# Side-chain swaps in a nanobody against a bacterial HPt domain-containing protein

The target was an HPt domain-containing protein from bacteria.

Target sequence: MTIRECYDAMGGNYADVEGRLRTEERIKKFVLRVLNDSSYELLCKSIEDRNMPEAFRAAHTIKGICQNLSLDRLYESSNNLAELLRNKEDYSADLEPVLEKVKEDYQVTIDCIKQLD

Starting nanobody, numbered sequentially along the chain: EVQLVESGGGLVQAGGSLRLFCAASGFTFDNYIMAWLRQAPGKRREWVADIIYDGDPAYADSVKDRFTISRDNAKNTVSLQMNSLKPEDTAIYFCARKFFLLGGGGIRVAKEYDYWGQGTQVTVSS

Every structure and every judgment about binding here came from computation, and none from measurement.

## 1. D56A

The swap D56A, in the binder's CDR2 loop, was predicted to be deleterious relative to the starting design. D56 had formed a salt bridge with target K29 and a backbone hydrogen bond to target R26, both on a helix. Alanine can still make backbone bonds but has no charge to offer a lysine, so the missing carboxylate was the likely cause. The variant could not be placed reliably on the target, which left its own contacts unknown. The starting design remained the incumbent, meaning the best design so far and the base for the next swap.

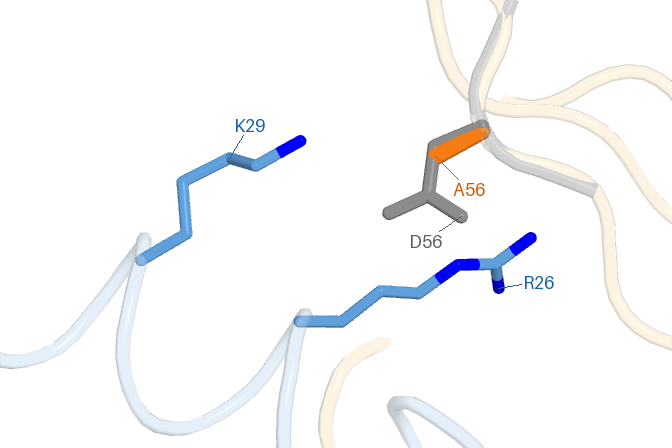
D56A overlaid on the earlier pose, with the old side chain in gray, the new one in orange, and target R26 and K29 in blue. The close-ups each come from a single predicted structure, whose polar contacts are dashed; the text follows the consensus of the predictions, so the two can differ.

## 2. D50S/A110S

Changing CDR2 and CDR3 together with D50S/A110S gave a design that ranked lower than the incumbent. Binder D50 had made salt bridges with target R22 and R26, plus a backbone hydrogen bond to R26, whereas A110 had no lasting contact. The new binding geometry was uncertain. Serine is polar but cannot balance the charge of an arginine, making D50S the stronger suspect, although the two swaps were not separated. Neither was kept.

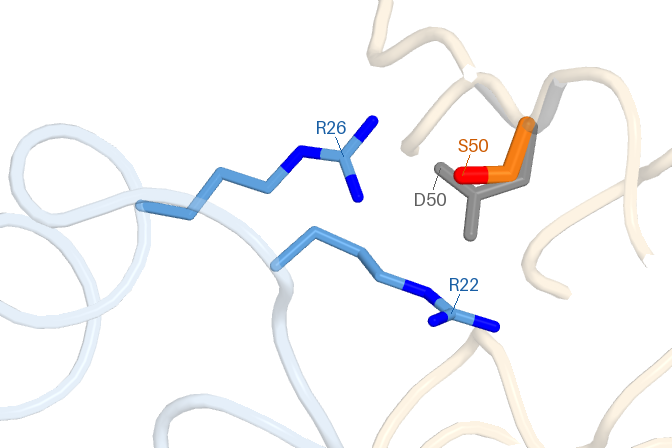
D50S superimposed on the earlier pose, beside target R22 and R26.

## 3. D50L

On its own, D50L came out behind in the prediction and was dropped. Leucine branches much as aspartate does, but it offers only hydrocarbon where target R22 and R26 had met a negative charge. No dependable model of the complex emerged, yet the result suggested that a similar shape could not replace the salt bridges.

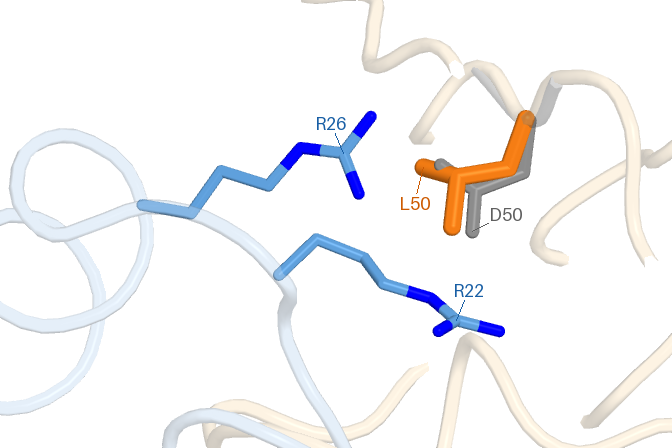
D50L laid onto the earlier pose, with target R22 and R26.

## 4. D50W

The D50W design ranked lower, so the aspartate stayed. Tryptophan can stack against arginine in a cation–π interaction, but the prediction settled on no convincing arrangement with target R22 and R26. Designs with a small polar, an aliphatic and an aromatic residue at binder position 50 had now all fallen behind. Bulk may have mattered here, but the simplest shared explanation was the loss of negative charge.

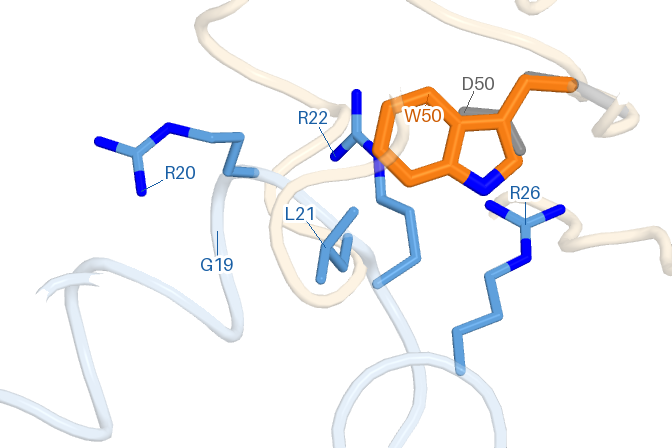
D50W overlaid on the earlier pose, near target G19, R20, L21, R22 and R26.

## 5. D56Q/F100Y

The pair D56Q/F100Y was predicted to be deleterious and was not carried forward. Glutamine retained hydrogen-bonding groups at binder position 56 but lacked the charge that had paired with target K29. In CDR3, F100 had rested against target F30, and tyrosine added a hydroxyl to that nonpolar ring. The decline agreed with the D56A result, but with no trustworthy pose and no separate test, the blame could not be divided.

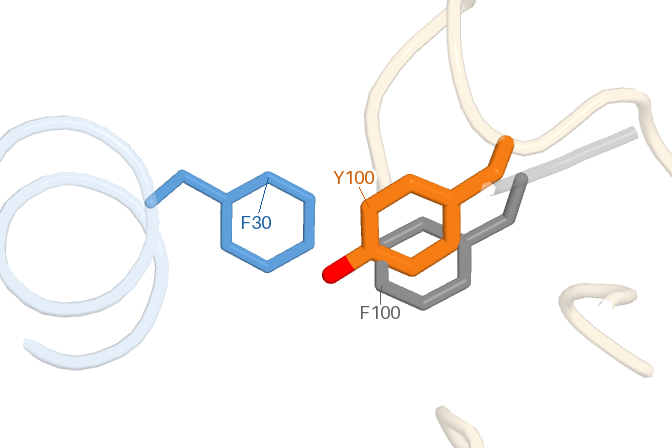
F100Y superimposed on the earlier pose, next to target F30.

## 6. Y113Q

Near the end of CDR3, Y113Q was predicted to be neutral. The tyrosine had only grazed target R22, and the glutamine made no consistent contact with the target. Since a large ring could be removed at no evident cost, this position probably lay outside the working interface. The incumbent kept Y113.

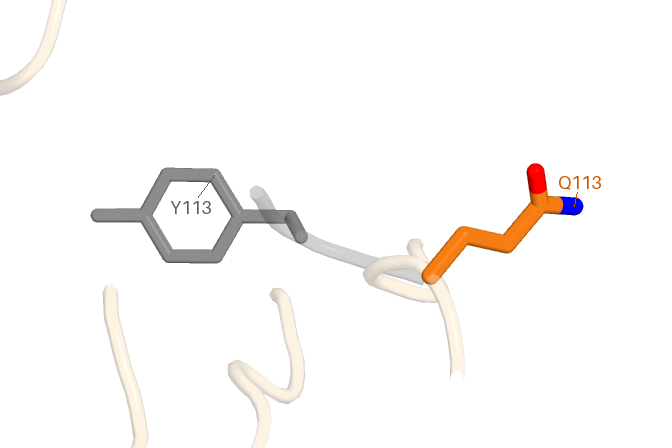
Y113Q with the old binder laid onto the new pose, and no target residue near enough to draw.

## 7. A58I

With A58I in CDR2, the design came out behind in the prediction. The alanine had been tucked against R22, in a target loop. Isoleucine is larger and branches close to the backbone, so it may have crowded an arginine that also paired with binder D50. The variant's placement was too uncertain to confirm this, and A58 was retained.

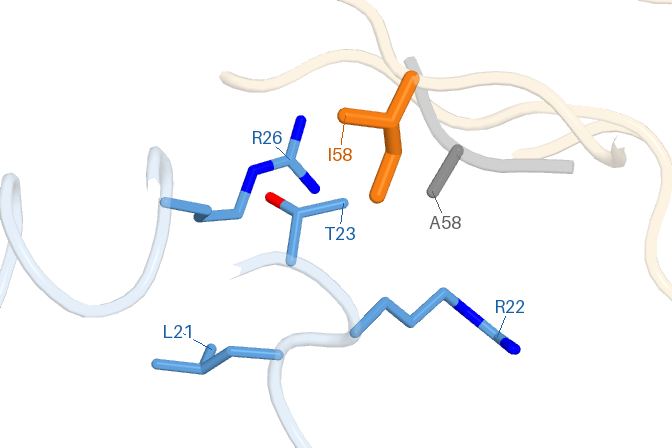
A58I with target L21, R22, T23 and R26.

## 8. K98E

The CDR3 charge reversal K98E ranked about level with the incumbent. K98 had donated a hydrogen bond to the backbone of target R20, while the glutamate only brushed that residue. Either the bond was worth little, or its loss was offset by removing a positive charge near a basic surface. The swap was not adopted.

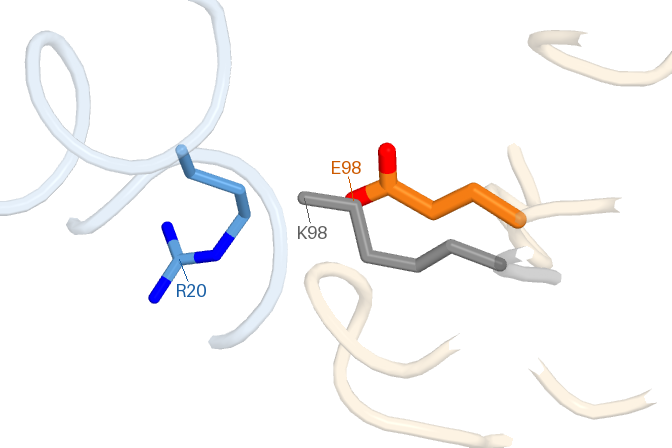
K98E beside target R20.

## 9. R108L

R108L, further along CDR3, came out even in the prediction. The arginine had no regular partner on the target, and the leucine settled against target N68. A nonpolar side chain may gain little from touching a polar amide, which could explain why the added contact brought no advantage. The starting design was still the incumbent.

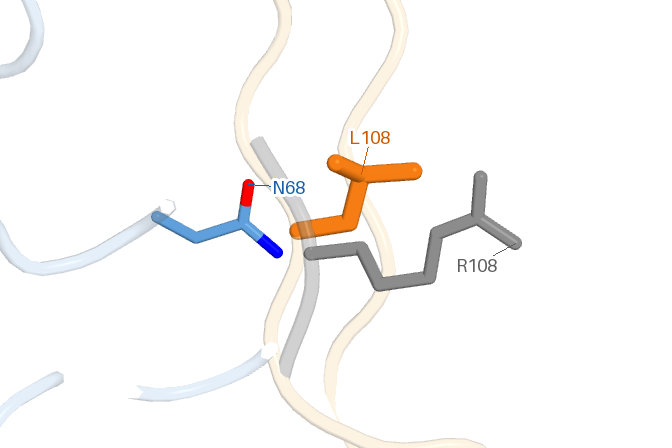
R108L beside target N68.

## 10. K98Y

The swap K98Y was predicted to be beneficial. The lysine's hydrogen bond to the backbone of target R20 gave way to packing of the tyrosine against that residue. An aromatic ring offers a broad surface that suits the long side chain and flat tip of an arginine. Because glutamate had also removed the positive charge without helping, the packing was a likelier source of the gain than charge alone. This design became the incumbent.

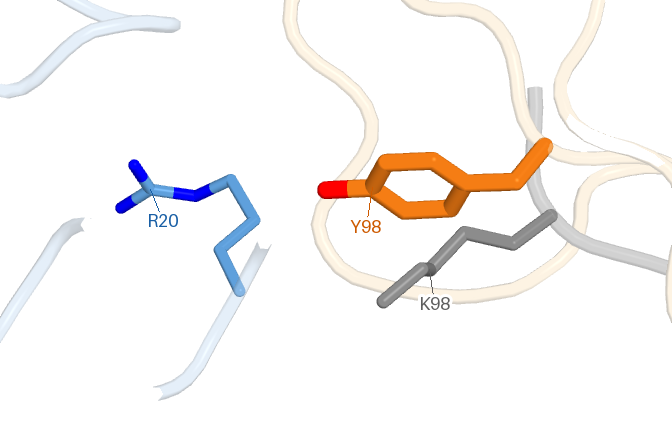
K98Y beside target R20.

## 11. I52L

Made on the K98Y background, I52L ranked lower and was discarded. I52, in CDR2, had lain against target R26 and F30. Leucine has the same size and similar hydrophobicity but branches one carbon further out, so the result pointed to a need for a particular shape against this helix. The model gave no reliable view of the leucine's contacts.

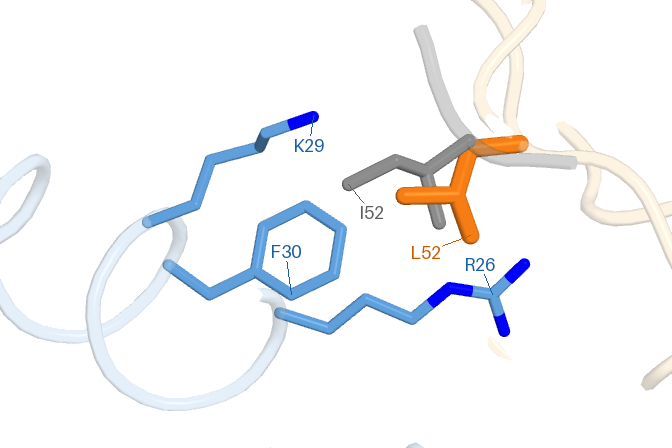
I52L with target R26, K29 and F30.

## 12. P57Y/G103K

The double swap P57Y/G103K came out far behind in the prediction, and neither change was kept. Binder P57 had made only glancing contact with target R26, as had binder G103 with target D37, and the variant had no well-defined position on the target. Such light contacts did not explain so large a drop. Proline restricts a backbone and glycine permits unusual turns, so either swap might have reshaped its loop, CDR2 or CDR3 respectively.

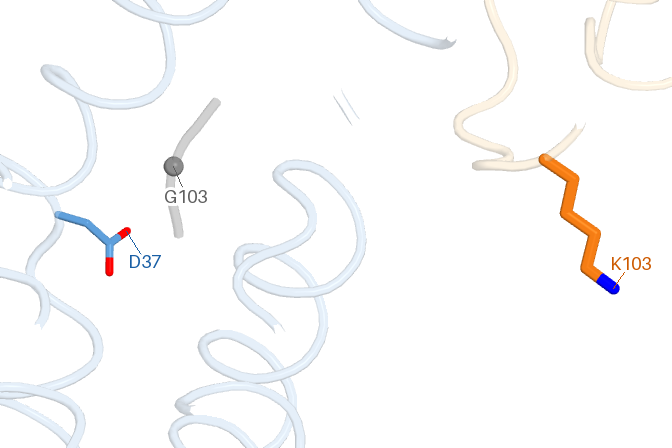
G103K laid onto the earlier pose, near target D37.

## 13. L101F

In CDR3, L101F was predicted to be neutral. The leucine had leaned on target I65, and the phenylalanine kept that contact while also reaching target T61. The site seemed to accept either hydrophobic residue without rewarding the larger one, and L101 stayed.

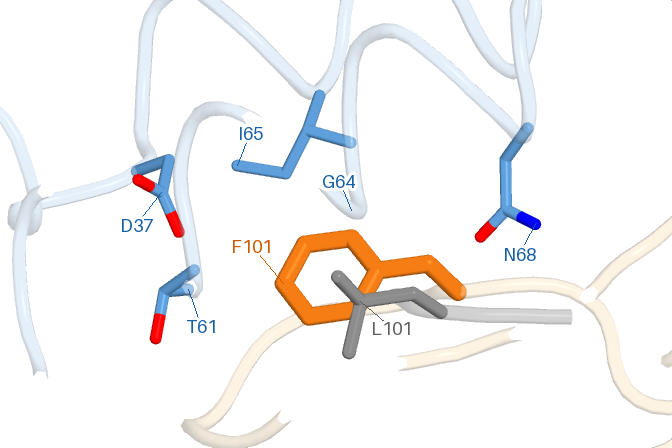
L101F among target D37, T61, G64, I65 and N68.

## 14. G104T

The G104T design ranked alongside the incumbent and did not replace it. This CDR3 glycine had skimmed target D37 and T61, while the threonine lightly touched only T61. The loop apparently had room for a small branched side chain here, but offered it no substantial partner.

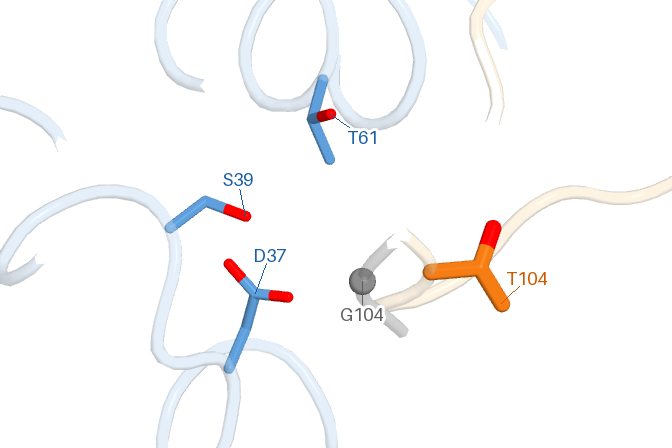
G104T with target D37, S39 and T61.

## 15. L102M

L102M, also in CDR3, came out level in the prediction. In the incumbent, L102 sat against target R33. The longer methionine kept that contact and extended to target I65 and L69. The cost of ordering a flexible side chain may have cancelled the extra packing, and the leucine was retained.

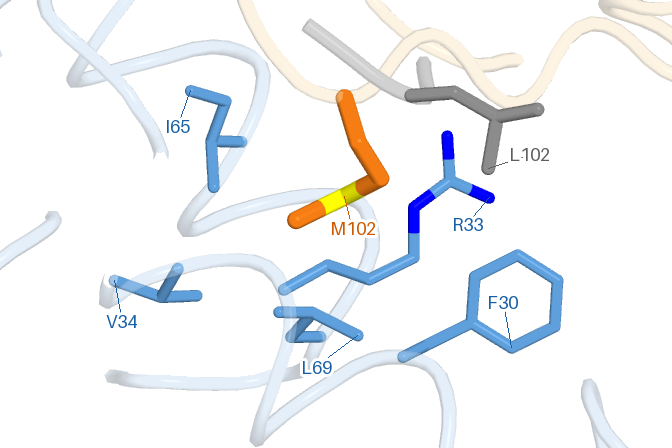
L102M among target F30, R33, V34, I65 and L69.

## 16. Y53D

With Y53D in CDR2, the design ranked higher. The tyrosine had been packed against target F30 and R33, whereas the aspartate formed a salt bridge with R33. CDR3 also gained contacts, with binder L101 meeting target T61 and binder V109 meeting target G64. Another acid plausibly suited a helix displaying R26, K29 and R33, though the added CDR3 packing may have contributed. The new incumbent carried Y53D/K98Y.

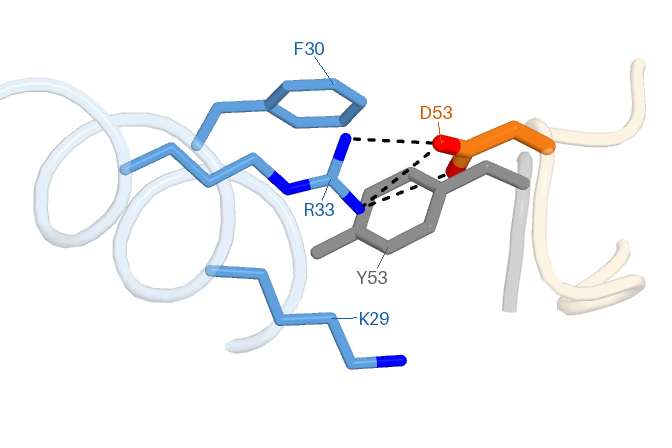
Y53D with target K29, F30 and R33.

## 17. I52L

On the Y53D/K98Y background, I52L was predicted to be strongly deleterious. The isoleucine had still been resting on target R26 and F30, and the leucine variant again yielded no credible docking geometry. A loss on both backgrounds strengthened the inference that isoleucine's branching mattered, either for the fit or for the shape of CDR2. I52 was kept.

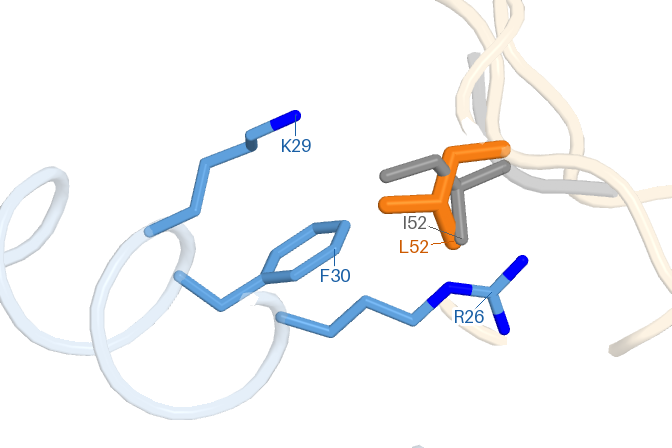
I52L beside target R26, K29 and F30.

## 18. D54E/Y98R

The combination D54E/Y98R came out far ahead in the prediction and became the incumbent. In CDR2, D54 had formed a salt bridge with target K29, but E54 had no persistent contact. In CDR3, Y98 had by then both packed against and hydrogen-bonded to target R20. R98 bonded to the backbone of R20 and lay close to the like charge of target R22.

The binder also shifted on the target. New packing appeared between binder D56 and target R26, binder L102 and target K29, and binder I107 and target R33. Meanwhile, binder I52 lost target F30, binder F100 lost target L21, and the salt bridge from binder D53 to target R33 disappeared.

The local changes did not explain the gain, since a lost salt bridge and neighboring positive charges would usually count against a design. The shifted pose may have fitted better as a whole, and neither swap could be credited alone.

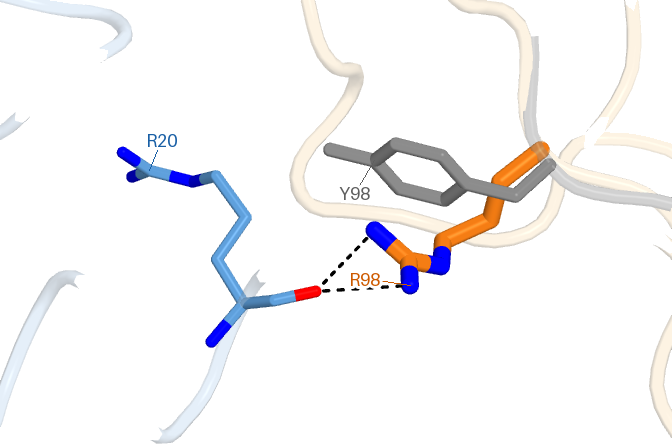
Y98R beside target R20, with the old binder laid onto the new pose.

## The final design

Design 18 was the best overall. It differed from the start by Y53D/D54E/K98R, ranked far higher, and had a confidently predicted interface.

Final sequence: EVQLVESGGGLVQAGGSLRLFCAASGFTFDNYIMAWLRQAPGKRREWVADIIDEGDPAYADSVKDRFTISRDNAKNTVSLQMNSLKPEDTAIYFCARRFFLLGGGGIRVAKEYDYWGQGTQVTVSS

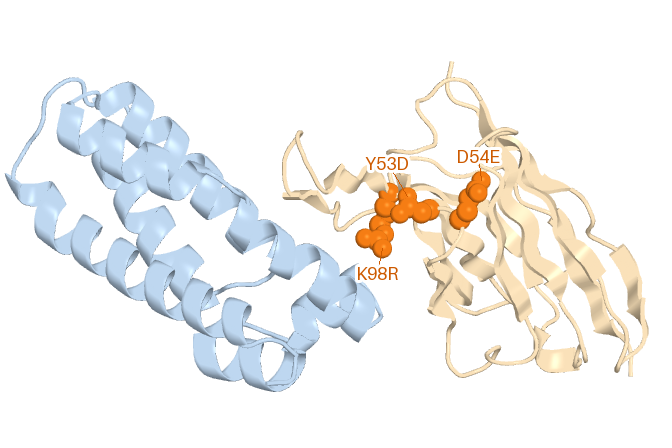
The whole final complex, with the target in pale blue, the binder in pale orange, and side chains that differ from the start as orange spheres.

## What this target wants from a binder

The predictions favored acidic CDR2 residues facing the target's basic patch. In the final model, binder D50 paired with target R22 and R26, and binder D56 with target R26 and K29. Close packing accompanied these charges, with binder I52 on target R26, and both the small A58 and the untested framework residue W47 on target R22. Aspartate at binder position 53 also helped, although its salt bridge did not survive the shift in pose.

The favored CDR3 supplied hydrophobic side chains. F100 met target F30, L102 covered target K29, F30 and R33, and I107 reached target R33, V34, I65 and L69. V109 lay against target R20, L21, F30 and N68, with a backbone hydrogen bond to N68. At binder position 98, facing target R20, the predictions preferred tyrosine to lysine, and preferred arginine together with E54 still more.

The predictions argued against removing the charge at binder D50 or D56, replacing I52 with leucine, enlarging A58 to isoleucine, or making the P57Y/G103K pair. Simply adding contacts at binder positions 101, 102 or 108 brought no predicted gain.